Engineer: This site on TsaE, a tRNA threonylcarbamoyladenosine biosynthesis protein from Bacteroidota, mixes nonpolar side chains, charges and exposed backbone. A nanobody has to cover the greasy parts while compensating polar groups for the water they lose.

The target sequence is MEITYHISQIDKVAEHLWREHKDKKIWAFYAPMGAGKTTLIKELCNKVLGCKDVVSSPTFAIVNEYVSPIEGNIFHMDWYRLADEQEIVAAGVEETLTSGARCFVEWPERAPLLLPKDALLLQIDILPADERRVFDKSPE

The starting nanobody is QLQLVESGGGLVQAGGSLRLSCTASGSIYQMGWFRQGPGKEREFVAYINWDSGYTYYADSVKGRFTISRDNAKNTLYLQMNSLKSEDTAVYYCAAVPLSGSRFDVWGKGTRVTVSS

Analyst: The structures here are computed rather than measured, so every effect on binding is a prediction. Numbering is sequential along each chain and follows no antibody scheme.

Engineer: Binder Gln30 rests against target Asp125 and Ile126 and hydrogen-bonds to the Ile126 backbone. What does Q30A do?

Analyst: The variant is predicted to bind far worse, with no reliable placement on the target. Alanine probably gives up both the hydrogen bond and much of the packing.

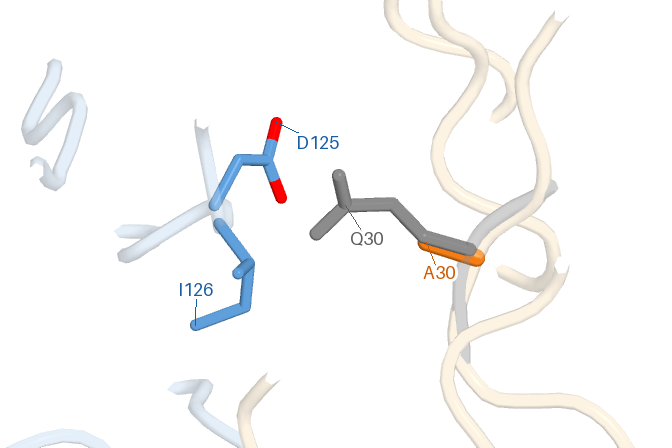
Q30A overlaid on the earlier pose near target Asp125 and Ile126, with the old side chain gray, the new one orange and target residues blue. Dashes in these pictures mark polar contacts in a single prediction; the text follows the consensus of the predictions, so the two can differ.

Engineer: And N49F? Binder Asn49 touches target Gln123 and hydrogen-bonds to Asp125.

Analyst: The modelled interface deteriorates sharply, and the pose becomes uncertain. A bulky ring with no hydrogen-bond donor likely makes a poor neighbour for that carboxylate.

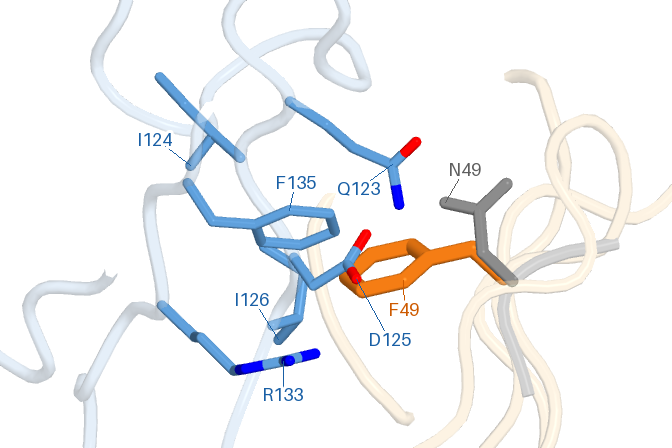
N49F overlaid on the earlier pose, with target Gln123, Asp125, Arg133 and Phe135.

Engineer: Binder Gly100 only grazes target Pro32 and Met33. What about G100T?

Analyst: It is expected to help, and becomes the current lead. Threonine touches the same pair just as lightly, so contacts don't explain the gain. It may stiffen the binder's loop.

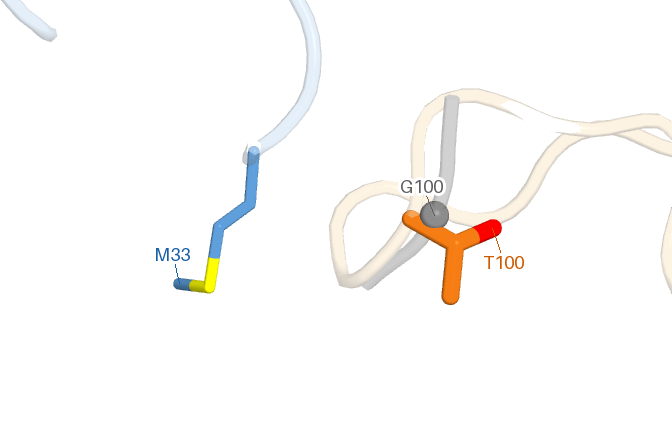
G100T beside target Met33.

Engineer: Suppose Q30I comes with S101D. Binder Gln30 holds target Asp125 and Ile126, while binder Ser101 lies against target Gly34 and Ala35 and hydrogen-bonds to the Met33 and Gly34 backbone.

Analyst: The modelled interaction gets much weaker, with no dependable pose. Isoleucine lacks glutamine's amide, and aspartate may bring charge too near the target loop, but the pair doesn't separate these effects.

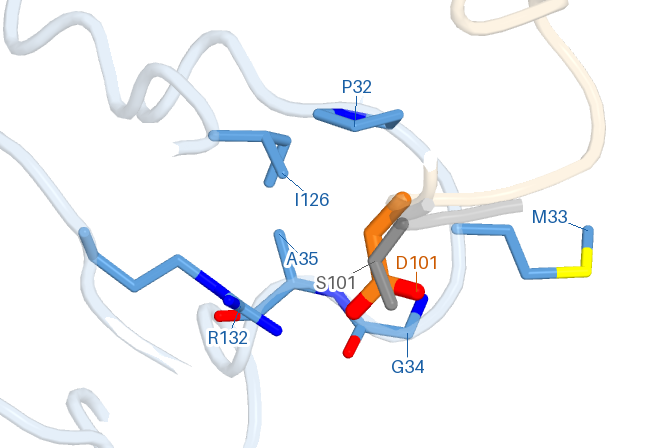
S101D overlaid on the earlier pose, with target Met33, Gly34 and Ala35.

Engineer: How does Y29V fare? Binder Tyr29 nestles among target Tyr30, Ala31, Pro32 and Ile124, hydrogen-bonding to the Tyr30 and Ile124 backbone.

Analyst: It is expected to hurt badly, and no clear arrangement emerges. Valine is presumably too short to fill that space and has no hydroxyl to bridge the two strands.

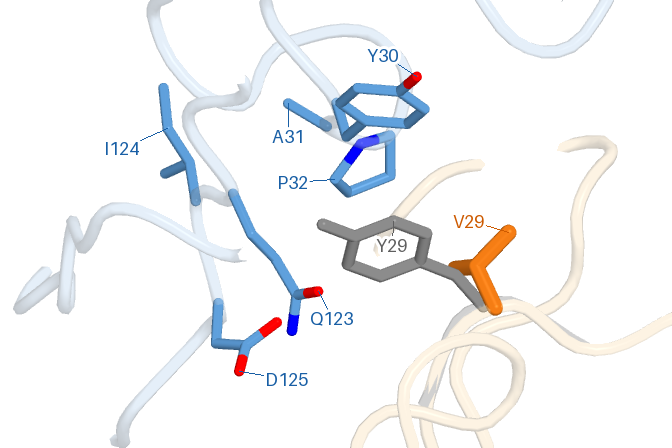
Y29V overlaid on the earlier pose, with target Tyr30, Ala31, Pro32 and Ile124.

Engineer: What about Q30I with T100N, changing the glutamine on target Asp125 and Ile126 and the threonine skimming target Pro32 and Met33?

Analyst: This variant is predicted to bind far worse and cannot be placed with confidence. The recurring Q30I is the likelier cause, leaving asparagine's own effect unknown.

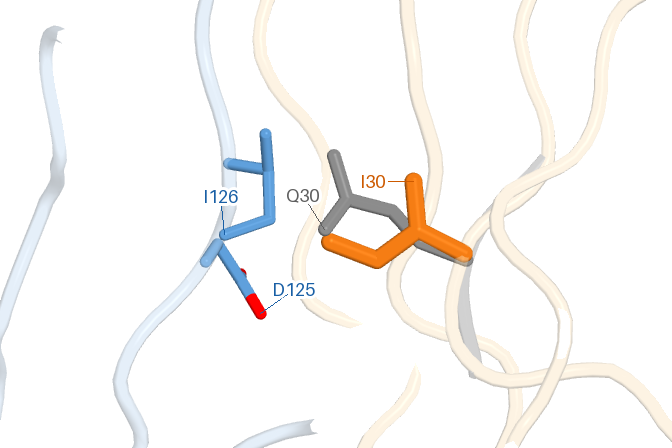
Q30I overlaid on the earlier pose, with target Asp125 and Ile126.

Engineer: Take Y56F with T100V. Binder Tyr56 lies on target Leu127 and Arg133, and binder Thr100 brushes target Pro32 and Met33.

Analyst: The modelled interface improves, and both substitutions join the current lead. Each position keeps its contacts, while binder Ser101 gains packing against target Ile126. Neither hydroxyl seems necessary, though the credit can't be assigned to one substitution.

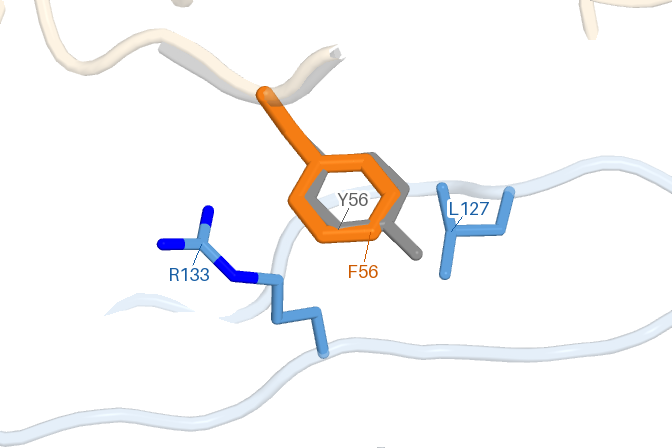
Y56F with target Leu127 and Arg133.

Engineer: Binder Phe103 just reaches target Ile126. What happens with F103W?

Analyst: Predicted binding is about the same, so the current lead keeps phenylalanine. Tryptophan hydrogen-bonds to the target Ile126 backbone, but binder Val96 loses its packing against target Pro32. The two changes may cancel.

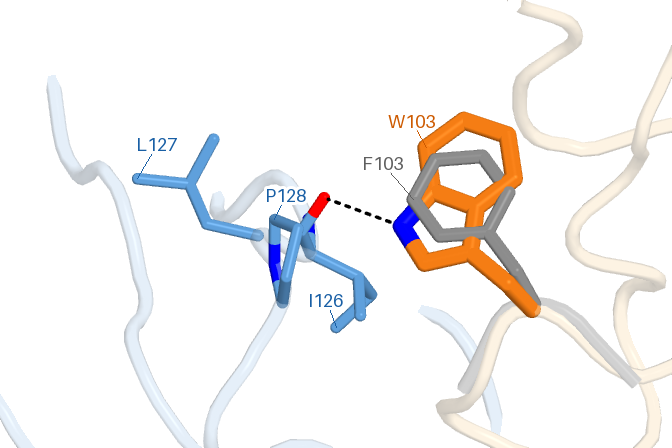
F103W with target Ile126, Leu127 and Pro128.

Engineer: And S101W? Binder Ser101 now hydrogen-bonds to the backbone of target Met33 and Ala35 and sits against Gly34, Ala35 and Ile126.

Analyst: The modelled interaction becomes far weaker, without a trustworthy pose. A space that suits serine probably has no room for an indole ring.

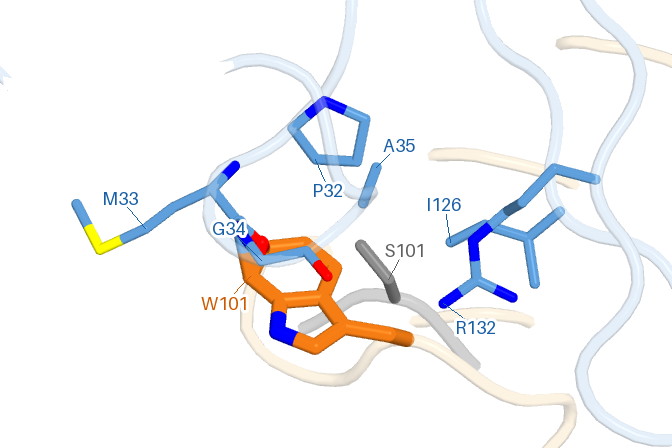
S101W with target Met33, Gly34, Ala35 and Ile126.

Engineer: Binder Thr55 has only glancing contact with target Arg133. What does T55E do?

Analyst: It is expected to hurt greatly. Glutamate finds no lasting target partner, and contacts don't account for so large an effect. Losing threonine might unsettle the binder's own strand.

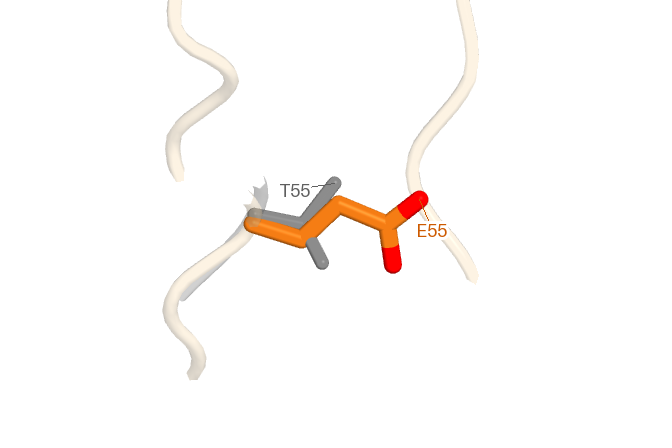
T55E, with no target residue near enough to draw.

Engineer: What about L98F? Binder Leu98 shares a main-chain hydrogen bond with target Met33.

Analyst: The variant is predicted to bind better and becomes the current lead. The same bond persists, so contacts offer no clear explanation. Perhaps the ring helps seat the binder's loop.

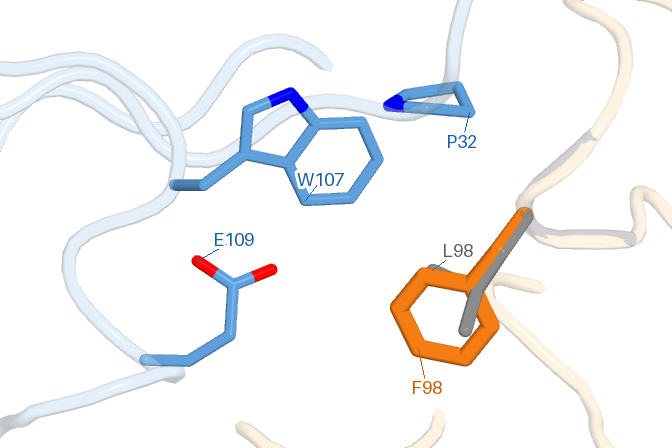
L98F with target Pro32, Trp107 and Glu109.

Engineer: What does Q30I do alone, at the contact with target Asp125 and Ile126?

Analyst: The modelled interface deteriorates severely, leaving no credible pose. This substitution could therefore account for both earlier pairs containing it. Nonpolar bulk apparently cannot replace glutamine's reach and hydrogen bond.

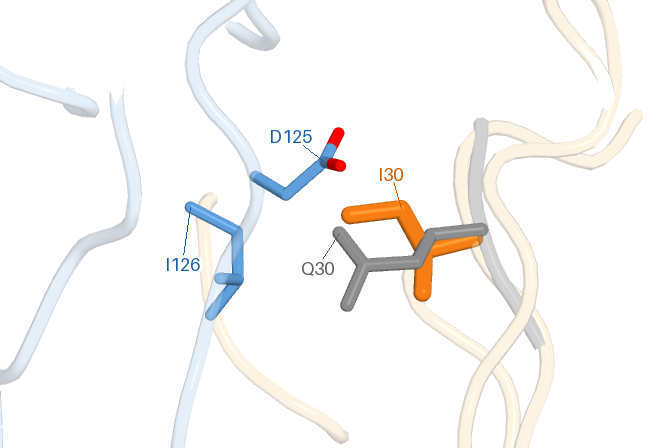
Q30I overlaid on the earlier pose beside target Asp125 and Ile126.

Engineer: Consider Q30R with Y47K. Alongside that same glutamine, binder Tyr47 hydrogen-bonds to target Asp125 and Arg133 and leans on Asp125 and Leu127.

Analyst: Together they are expected to hurt severely, and the placement is unresolved. Positive charge near target Asp125 seemingly cannot make up for the lost amide and ring, though each substitution's share is unknown.

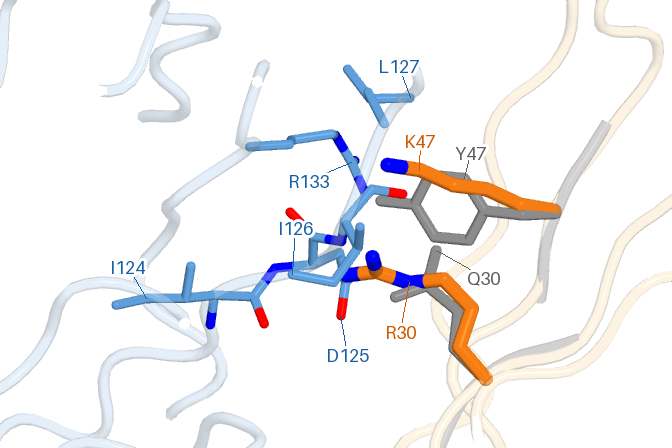
Y47K and Q30R overlaid on the earlier pose, with target Asp125, Ile126, Leu127 and Arg133.

Engineer: And S52Y with V96M? Binder Ser52 hydrogen-bonds to target Gln123, and binder Val96 touches target Pro32 and Ile126.

Analyst: That variant is predicted to bind much worse, with no settled pose. Both side chains grow, so crowding at either position is plausible.

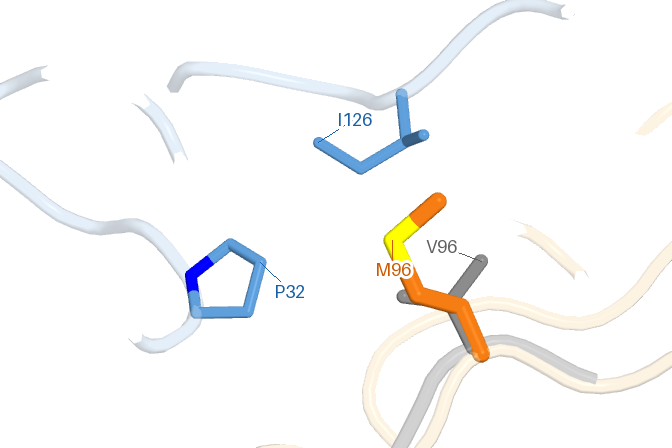
V96M overlaid on the earlier pose, with target Pro32 and Ile126.

Engineer: Binder Asp51 lightly touches target Lys137. How does D51V fare?

Analyst: The modelled interaction gets weaker. Valine makes no consistent target contact, and may forfeit a loose electrostatic attraction to the lysine.

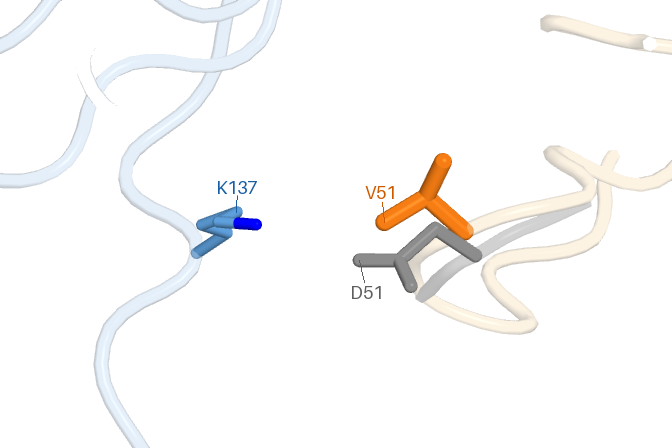
D51V with target Lys137.

Engineer: What about Y29F with F103Y? Binder Tyr29 bonds to the backbone of target Tyr30 and Ile124, while binder Phe103 grazes target Ile126.

Analyst: The modelled interface deteriorates greatly, and no convincing pose remains. I suspect the missing hydroxyl at binder position 29, but F103Y could also contribute.

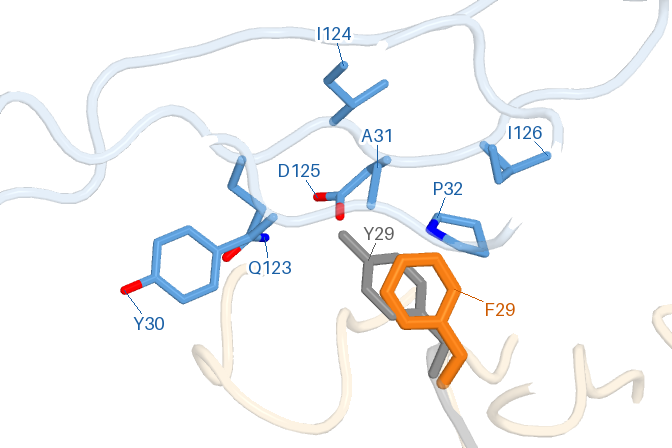
Y29F overlaid on the earlier pose, with target Tyr30, Ala31, Pro32 and Ile124.

Engineer: And Q30V, replacing the glutamine against target Asp125 and Ile126?

Analyst: It is predicted to bind far worse, with its position on the target unclear. Like alanine and isoleucine, valine has no side-chain group to bond with the backbone, which is probably their shared problem.

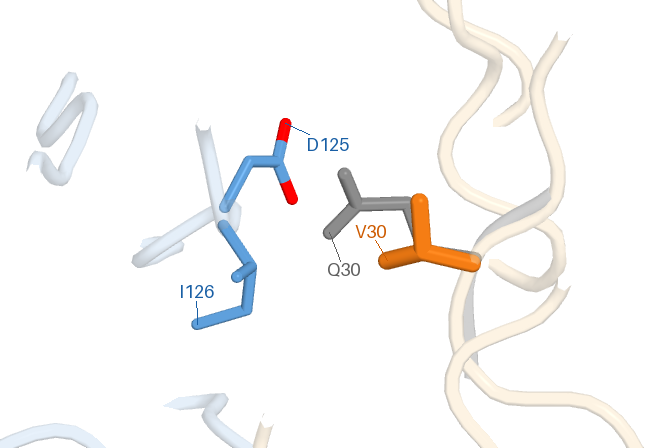
Q30V overlaid on the earlier pose, with target Asp125 and Ile126.

Engineer: Binder Phe56 rests on target Leu127 and Arg133. What does F56E do?

Analyst: It is expected to hurt. Glutamate forms a salt bridge with target Arg133, but the ring's packing is gone. An ion pair competing with water likely repays less than the nonpolar cover that tyrosine or phenylalanine provides.

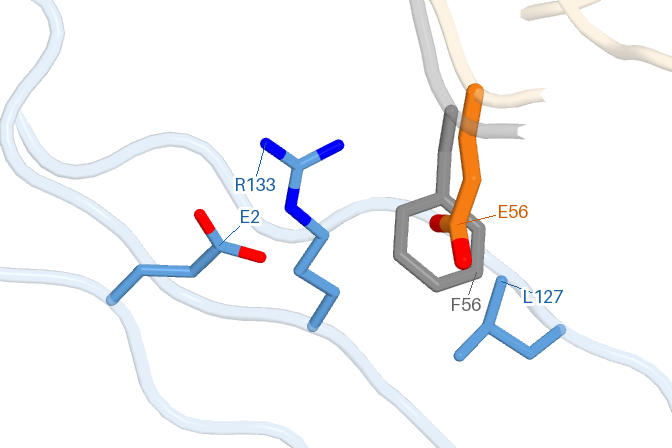
F56E with target Glu2, Leu127 and Arg133.

Engineer: Which design comes out best overall?

Analyst: The one carrying Y56F, L98F and G100V, the last reached by way of threonine. It is predicted to bind far better than the start, with a confidently modelled interface.

Its sequence is QLQLVESGGGLVQAGGSLRLSCTASGSIYQMGWFRQGPGKEREFVAYINWDSGYTFYADSVKGRFTISRDNAKNTLYLQMNSLKSEDTAVYYCAAVPFSVSRFDVWGKGTRVTVSS

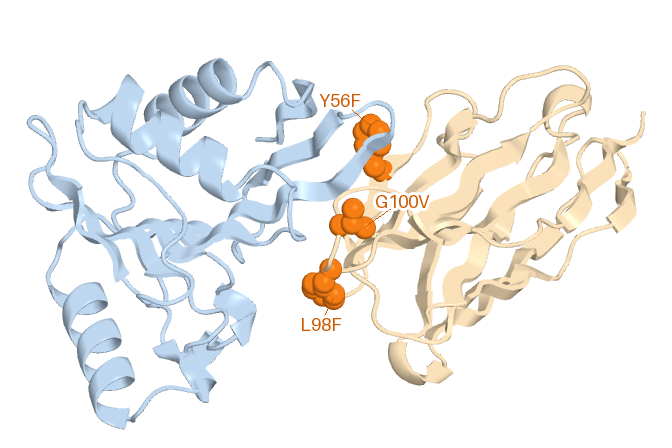
The final complex, with the target pale blue, the binder pale orange and side chains that differ from the start as orange spheres.

Engineer: So what does this target want from a binder?

Analyst: The predictions favor hydrogen bonds to its exposed backbone. On the binder, that means tyrosine at 29 bridging target Tyr30 and Ile124, glutamine at 30 reaching target Ile126, and a small serine at 101 against the target loop from Met33 to Ala35. Binder Tyr47, Asn49 and Ser52 supply neutral polar partners for target Gln123, Asp125 and Arg133, although only Asn49 is varied alone.

Around these, the models favor nonpolar cover: binder Phe34, Phe44 and Phe56 over target Leu127 and Pro128, binder Tyr54 on target Phe135, and binder Val96 on target Pro32 and Ile126. They also prefer phenylalanine at binder position 98 and threonine or valine at 100, for less certain reasons.

They disfavor valine at binder position 29, aliphatic side chains at 30, large rings at 49 or 101, and glutamate at 55 or 56 despite the nearby arginine. They also favor keeping binder Asp51 and Thr55, so a light contact doesn't mean a position is free to change.